# Reshaping a nanobody against sorbitol-6-phosphate 2-dehydrogenase

A lone tryptophan, set in a loop near the amino terminus, marked this site on sorbitol-6-phosphate 2-dehydrogenase from Enterobacteriaceae. The binder was a nanobody of 119 residues. All structures and binding effects described here were computed, and none was tested by experiment.

Target sequence: MDQATKWLDLSGKVVIVTGGSMGLGEKMVENLHANGATVVYADLSPNQTFSQCDDITFIKCDVTDKKKLKT

Starting nanobody: QVKLQESGGGLVQPGGSLRLSCASSVPISKFYRLGWYRQAPGKQRELVAGISALGLTIYADSVKGRFTISRDDAKNTVFLQMNSLTTEDTAVYYCNAARKRGGEPFDYWGQGTQVTVSS

Co-folded model of the target and the binder:
């Protein structure tokens, strides 16, 4: 039920999205940014569309590596 | 010195169409969102349609299927195509854009353009 008839205000928020280059993660980055968030996304390779946005930053990270996710 | 200027409003009969334009004095690629709001007499200003820097669009339920927002970055312009107009669409339509400067959010508004749908 997506009846978004107004923008949320996420300006001033910094959000980290793992797996942000494709699929659901990509849509999360897009939506967070449209609402004013500064987004840092982690993936194996960047999404080239996001490079046009100064407030979306890529971090290379193997999001499938269980050793990195274990703490 | 960000300036937004609407045009394209006017008087139209029910069932007619209008196309609104919003020209920006700065590249529209600098805004993380742009959109159109409207305000009828005695009502609150409401979001009609929005478009993000990445092309995500949203619409009020009352205009879905009838209105289309679009952008032309080369012309620094955002458009609202309004089809199948009814008297309920009569309002002042405002262009709005938001960007961050030094990490701070800023909203910018045009002066508005009147749309009147009347027999």
């Amino acid at each position: 039920m997506d009846q978004a008839t107004k923008w949320l205000d996420l300006s001033g928020k910094v959000v980290i999205v793992t797996g942000g280059s494709m699929g659901l993660g990509e849509k999360m980055v897009e939506n967070l940014h449209a609402n004013g968030a500064t987004v840092v996304y982690a993936d194996l390779s960047p999404n080239q569309t996001f490079s046009q946005c100064d407030d979306i930053t890529f971090i290379k990270c193997d999001v499938t590596d269980k050793k990195k996710l274990k703490t | 010195q960000v300036k937004l200027q609407e045009s394209g409003g006017g008087l139209v009969q029910p069932g007619g169409s209008l196309r609104l334009s919003c020209a920006s004095s700065v590249p529209i690629s600098k805004f993380y969102r742009l959109g159109w709001y409207r305000q009828a007499p005695g009502k609150q200003r409401e979001l009609v349609a929005g478009i993000s820097a990445l092309g995500l669009t949203i619409y009020a339920d009352s205009v879905k299927g009838r209105f289309t927002i679009s952008r032309d970055d080369a012309k620094n312009t955002v458009f609202l195509q309004m089809n199948s107009l009814t008297t309920e669409d009569t309002a002042v339509y405002y262009c709005n854009a938001a960007r961050k400067r030094g990490g701070e959010p800023f909203d910018y508004w045009g002066q508005g353009t009147q749309v009147t749908v009347s027999s």

Numbering runs sequentially along each chain, without an antibody scheme. Initially, binder Arg33 (CDR1), Leu47 (framework) and Ile58 (CDR2) surrounded the target's tryptophan, Trp7. Binder Ser52, Leu54 and Leu56 of CDR2 met a target helix at Ala34, Glu30 and Asn31, respectively, while Tyr32 and Lys100 reached target Gly36 just beyond it. Each variant was made from, and compared with, the best design so far, called the baseline. All mutations were in the binder.

## Ile51Glu and Leu56Asn

Introducing Ile51Glu and Leu56Asn into CDR2 sharply decreased predicted affinity. Ile51 had only grazed target Trp7, and Leu56 had rested on target Asn31. The variant could not be placed reliably, so its contacts were unknown. Ile51 normally faces a nanobody's core, where a charge may be costly. The starting design remained the baseline.

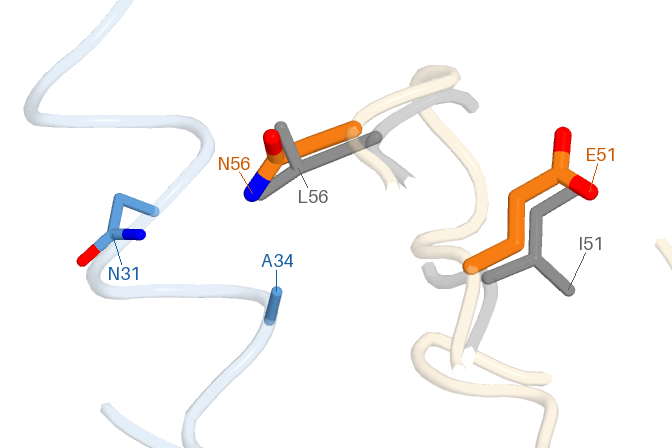
Leu56Asn and Ile51Glu near target Asn31 and Ala34, with old side chains in gray, new ones in orange and target residues in blue. These views use one predicted model apiece and draw its polar contacts as dashes; the description keeps to bonds found in a majority of the models.

## Leu54Phe, Lys100Leu, Gly103Thr and Pro105Ser

The outcome of Leu54Phe, Lys100Leu, Gly103Thr and Pro105Ser was a predicted gain in binding. Phe54 kept the leucine's contacts with target Glu30, Thr49, Phe50 and Cys53 and added His33 and Ile56, suggesting that a broad ring filled this patch better.

In CDR3, Leu100 packed against target Gly36 and Asp55, giving up the lysine's salt bridge to Asp55 and hydrogen bonds to Gly36 and Thr38. Thr103 lay against target Gly12 and formed a backbone-to-backbone hydrogen bond with it, where glycine had made no steady contact. Ser105 had less contact with target Ser11 than proline had, and binder Tyr32 gained target His33 and Ala34. No single mutation could be credited, and all four entered the baseline.

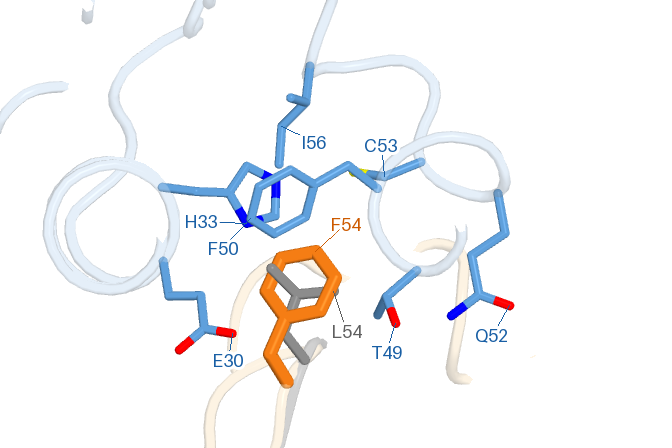
Leu54Phe among target Glu30, His33, Thr49, Phe50, Cys53 and Ile56.

## Leu34Met and Ala53Leu

Under Leu34Met and Ala53Leu, predicted affinity moved upward. Met34 in CDR1 only brushed target Trp7, as leucine had. In CDR2, alanine had scarcely reached target His33, whereas Leu53 packed against both His33 and Cys53, plausibly extending the nonpolar surface beside binder Phe54. Binder Arg33 also gained a hydrogen bond to the backbone of target Ala34, and binder Leu47 settled against target Thr5 and Lys6. Both mutations were carried forward.

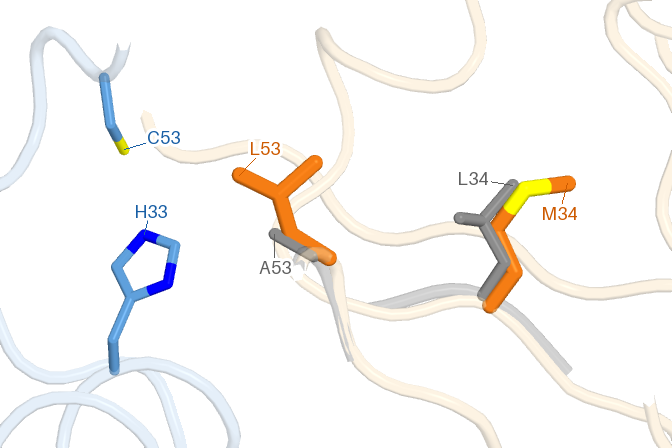
Ala53Leu and Leu34Met, with target His33 and Cys53.

## Ile51Leu and Ile58Phe

With Ile51Leu and Ile58Phe, modeled target engagement fell far below the baseline. Position 51 remained marginal to the interface, while Phe58 added target Lys6 to the isoleucine's contacts with Thr5 and Trp7. However, binder Arg33 lost its hydrogen bond to target Ala34, and the backbone of binder Tyr59 lost one to target Thr5. The larger ring may have displaced the target's loop. The pair was discarded.

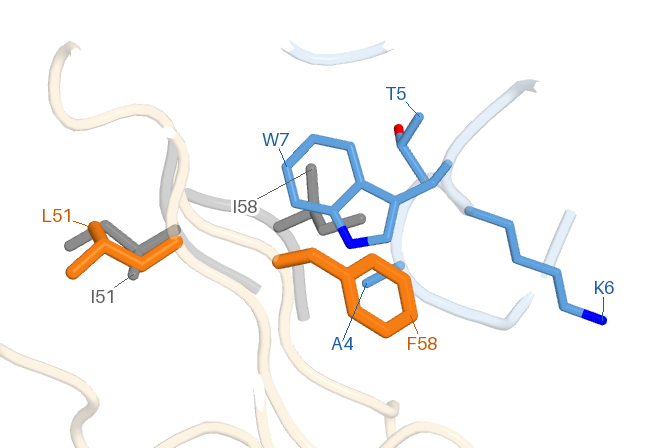
Ile58Phe and Ile51Leu beside target Thr5, Lys6 and Trp7.

## Arg33Lys, Met34Val, Leu100Tyr and Ser105Thr

For the variant with Arg33Lys, Met34Val, Leu100Tyr and Ser105Thr, predicted binding deteriorated severely. The mutations replaced the arginine linking target Trp7 and Ala34, the leucine on target Gly36 and Asp55, and two peripheral residues. No dependable model of the complex emerged to locate the fault, and the baseline stood.

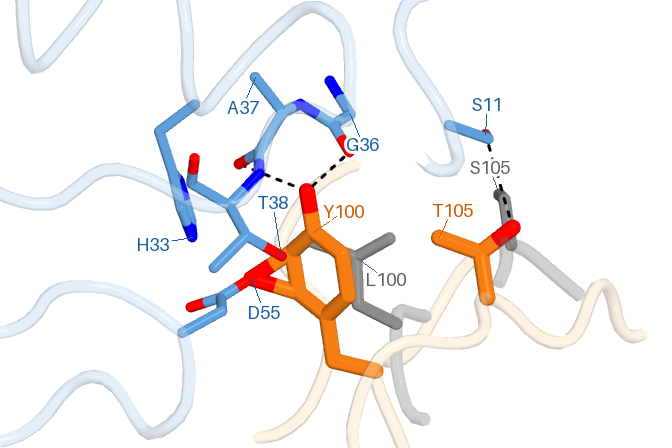
Leu100Tyr and Ser105Thr, with target Ser11, Gly36 and Asp55.

## Arg33Met and Leu56Tyr

Predicted engagement by the Arg33Met and Leu56Tyr variant waned greatly. Met33 packed on target Ala34, but it left Trp7 and lacked a side-chain donor for the arginine's hydrogen bond. Tyr56 kept target Asn31 and added packing and a hydrogen bond with Glu30. These gains apparently did not offset the losses, which included the bond from binder Tyr59 to target Thr5. Neither mutation was kept.

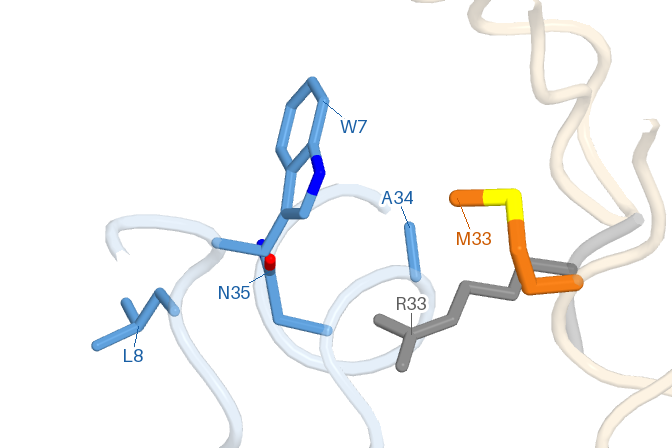
Arg33Met near target Trp7, Leu8, Ala34 and Asn35.

## Arg33Gln and Thr103Ser

Introducing Arg33Gln and Thr103Ser left predicted affinity essentially unchanged. Like arginine, Gln33 packed on target Trp7 and hydrogen-bonded to the Ala34 backbone, suggesting that a positive charge was dispensable. Ser103 preserved both interactions with target Gly12. Binder Leu47 and Phe54 shed some packing at little apparent cost. With no gain, the baseline was retained.

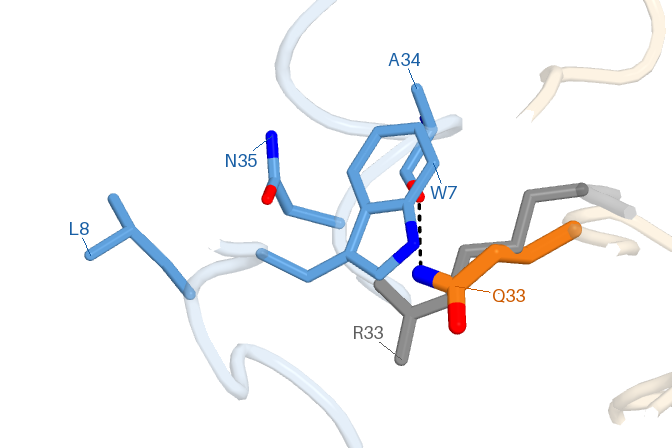
Arg33Gln near target Trp7, Leu8, Ala34 and Asn35.

## Tyr32Phe and Phe54Trp

The outcome of Tyr32Phe and Phe54Trp was a predicted loss of binding. Phe32 kept the tyrosine's contacts with target His33, Ala34 and Gly36. Trp54 kept all the phenylalanine's partners and added a hydrogen bond to target His33. Yet binder Leu53 and Leu56 lost target His33 and Asn31, respectively, so the bulkier indole may have pushed its neighbors away. The pair was rejected.

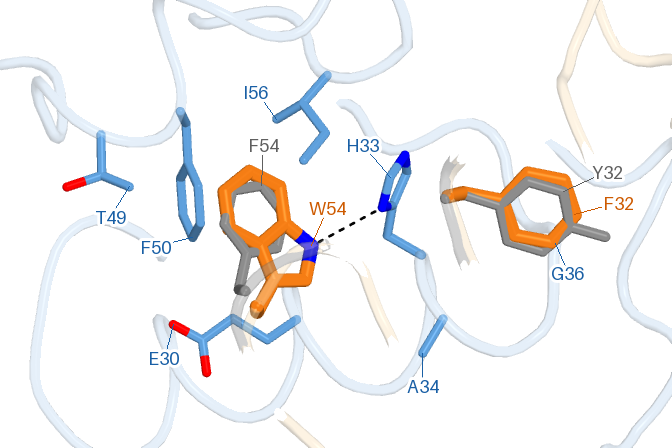
Phe54Trp and Tyr32Phe, with target Glu30, His33, Ala34, Gly36 and Phe50.

## Arg33Lys, Leu53Asp, Leu56Met and Ser105Glu

Under Arg33Lys, Leu53Asp, Leu56Met and Ser105Glu, computed affinity dropped steeply. The model found no convincing binding arrangement. Aspartate may have been a poor substitute for the leucine packed against target His33 and Cys53, but the contacts with target Trp7, Asn31 and Ser11 were also at stake. The baseline was unchanged.

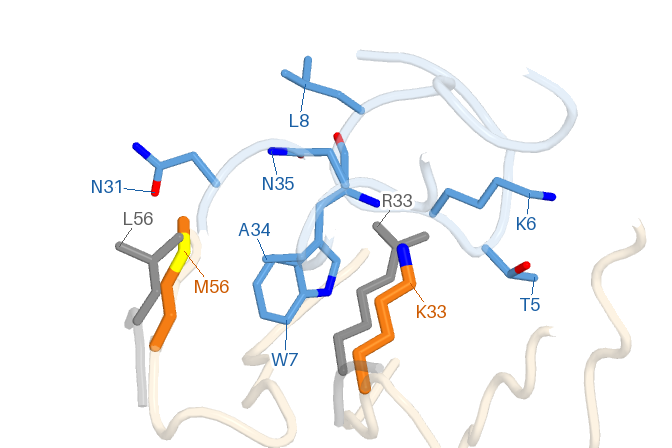
Arg33Lys and Leu56Met, with target Trp7, Asn31 and Ala34.

## Tyr32Arg and Thr103Gly

Tyr32Arg with Thr103Gly reduced modeled engagement relative to the baseline. Arg32 retained the tyrosine's partners and added a hydrogen bond to the backbone of target Ala34. Gly103 kept the backbone bond to target Gly12 but lost the packing, and binder Ser52 came away from target Ala34. Glycine may also have made CDR3 more flexible. Neither mutation was adopted.

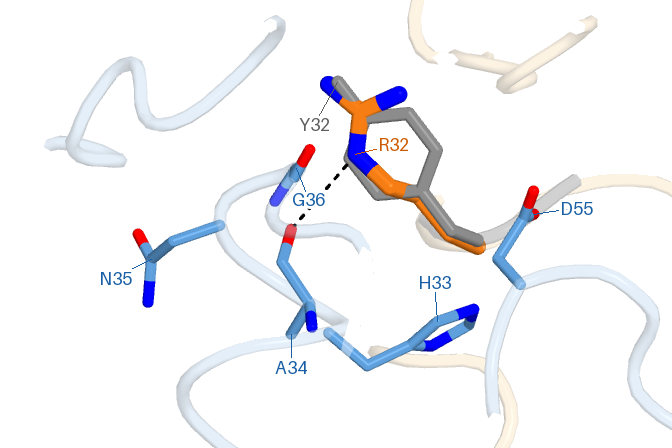
Tyr32Arg beside target His33, Ala34, Gly36 and Asp55.

## Tyr32Arg, Ala98Leu, Thr103Gly and Glu104Arg

For the variant combining Tyr32Arg, Ala98Leu, Thr103Gly and Glu104Arg, binding was expected to deteriorate greatly. Arg32 now formed a salt bridge with target Asp55 and hydrogen bonds to the backbone of His33, Gly36 and Ala37. In CDR3, however, Leu98 only skimmed the target, Arg104 made no steady contact, position 103 lost target Gly12 entirely, and Leu100 left target Asp55. The new polar bonds apparently could not compensate for a loosened loop, and the variant was dropped.

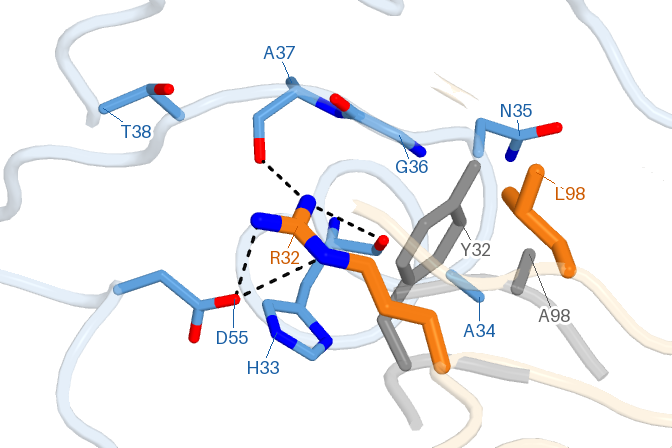
Tyr32Arg and Ala98Leu, with target His33, Gly36, Ala37 and Asp55.

## Arg33Val, Leu56Asn, Leu100Lys and Thr103Ser

Modeled engagement by the variant carrying Arg33Val, Leu56Asn, Leu100Lys and Thr103Ser weakened drastically. No trustworthy complex was obtained. Lys100 and Ser103 had each been accommodated earlier, so suspicion fell on Val33, which had no side-chain donor for target Ala34, and on Asn56, which replaced the leucine on target Asn31. The baseline stayed.

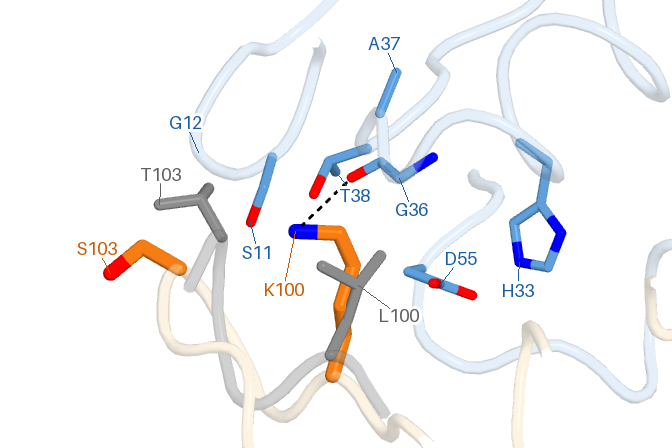
Leu100Lys and Thr103Ser, with target Gly12, Gly36, Thr38 and Asp55.

## Leu100Asn and Ser105Leu

Introducing Leu100Asn and Ser105Leu greatly decreased predicted affinity. Asn100 hydrogen-bonded to the backbone of target Gly36 but lost the leucine's packing there and on Asp55. Leu105 pressed more closely on target Ser11. Meanwhile, binder Thr103 and Arg33 lost their hydrogen bonds to target Gly12 and Ala34, suggesting that the interface had shifted. Both mutations were discarded.

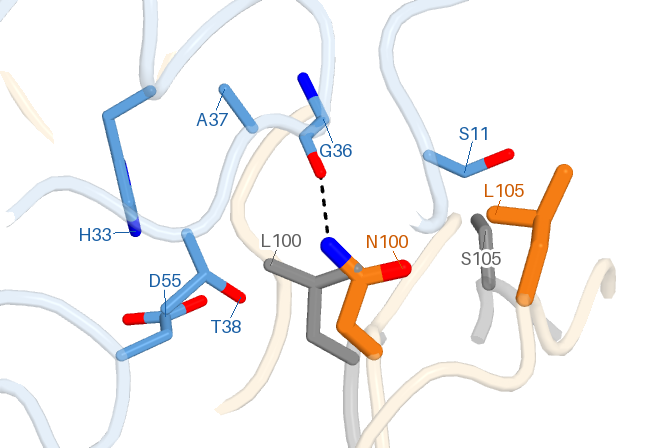
Leu100Asn and Ser105Leu near target Ser11, Gly36 and Asp55.

## Tyr32Trp, Ser52Gln, Leu53Lys and Ser105Arg

The outcome of Tyr32Trp, Ser52Gln, Leu53Lys and Ser105Arg was a large predicted loss of binding. The first three placed larger or charged side chains where the baseline met target His33 and Ala34, and the fourth added charge near target Ser11. Crowding was plausible, but the binding position was too uncertain to confirm it. None was carried forward.

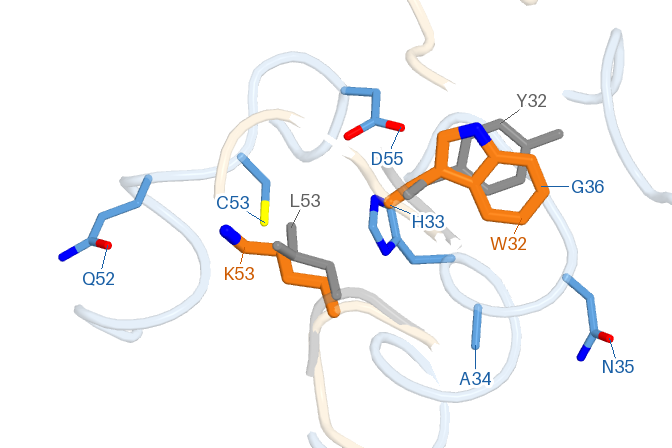
Tyr32Trp and Leu53Lys, with target His33, Ala34, Gly36 and Cys53.

## Phe54Leu and Leu100Phe

Under Phe54Leu and Leu100Phe, predicted affinity moved sharply downward. Leu54 picked up target Gln52 but lost His33, Thr49 and Ile56, consistent with an underfilled patch. Phe100 added target His33 and Ala37 to the leucine's contacts, and binder Glu104 and Ser105 gained hydrogen bonds to target Ser11. Either the smaller residue at 54 or the ring at 100 could have been responsible. The baseline held.

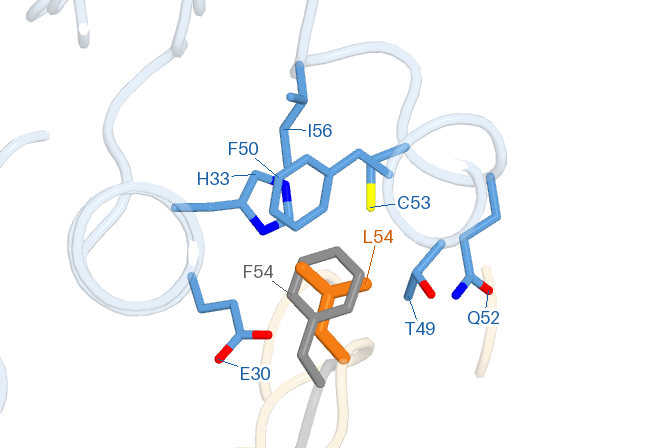
Phe54Leu among target Glu30, His33, Thr49, Phe50, Gln52, Cys53 and Ile56.

## Arg33Ala and Leu100Ser

Arg33Ala with Leu100Ser left modeled engagement far weaker than in the baseline. Both shortened interface side chains, probably leaving too little reach toward target Trp7 and Ala34 on one side and Gly36 and Asp55 on the other. No credible complex was available to check this, and the pair was rejected.

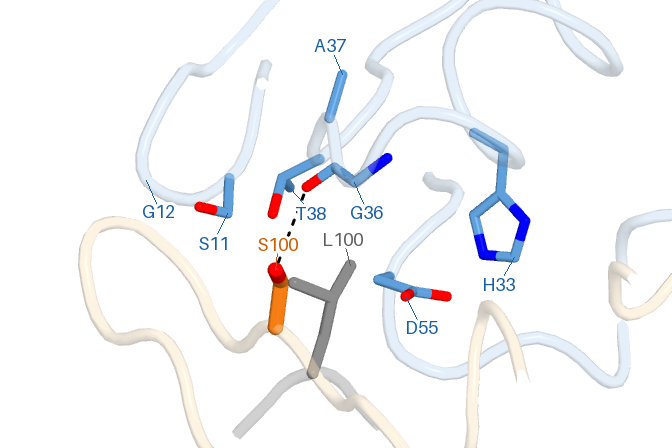
Leu100Ser near target Gly36, Ala37, Thr38 and Asp55.

## The final design and the target's preferences

The best design carried Leu34Met, Ala53Leu, Leu54Phe, Lys100Leu, Gly103Thr and Pro105Ser. It was predicted to bind far better than the starting nanobody, although confidence in its interface was only moderate.

Final nanobody: QVKLQESGGGLVQPGGSLRLSCASSVPISKFYRMGWYRQAPGKQRELVAGISLFGLTIYADSVKGRFTISRDDAKNTVFLQMNSLTTEDTAVYYCNAARLRGTESFDYWGQGTQVTVSS

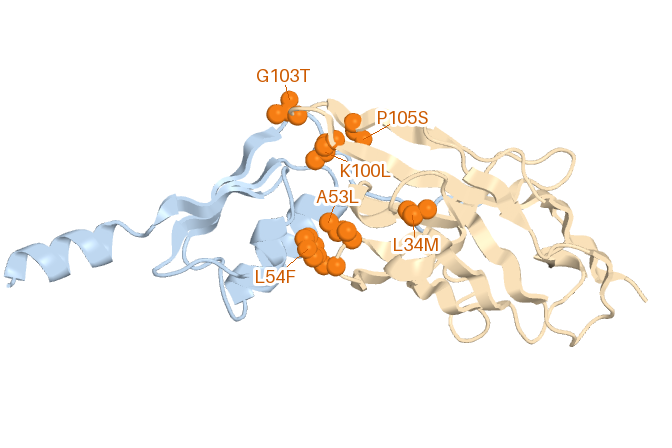
The final complex, with the target in pale blue, the binder in pale orange and side chains that differ from the start as orange spheres.

Because mutations came in groups, each preference was an inference. The predictions favored a nonpolar CDR2 face, with phenylalanine at binder position 54 against target His33, Phe50 and their neighbors, flanked by leucines at 53 and 56. At binder position 33, they favored arginine or glutamine, able to pack on target Trp7 while donating a hydrogen bond to the Ala34 backbone. Binder Tyr32 and the small Ser52 suited the end of the target helix, while Leu47, Ile58 and the Tyr59 backbone held the loop around target Thr5. In CDR3, the models favored leucine at 100, against target Gly36 and Asp55, and threonine or serine at 103, against target Gly12.

The predictions disfavored variants with charge at binder positions 51 or 53, larger rings at 54, rings at 56, 58 or 100, or short side chains at 33 or 100. Added hydrogen bonds and salt bridges were not enough when the surrounding packing or existing backbone bonds were lost.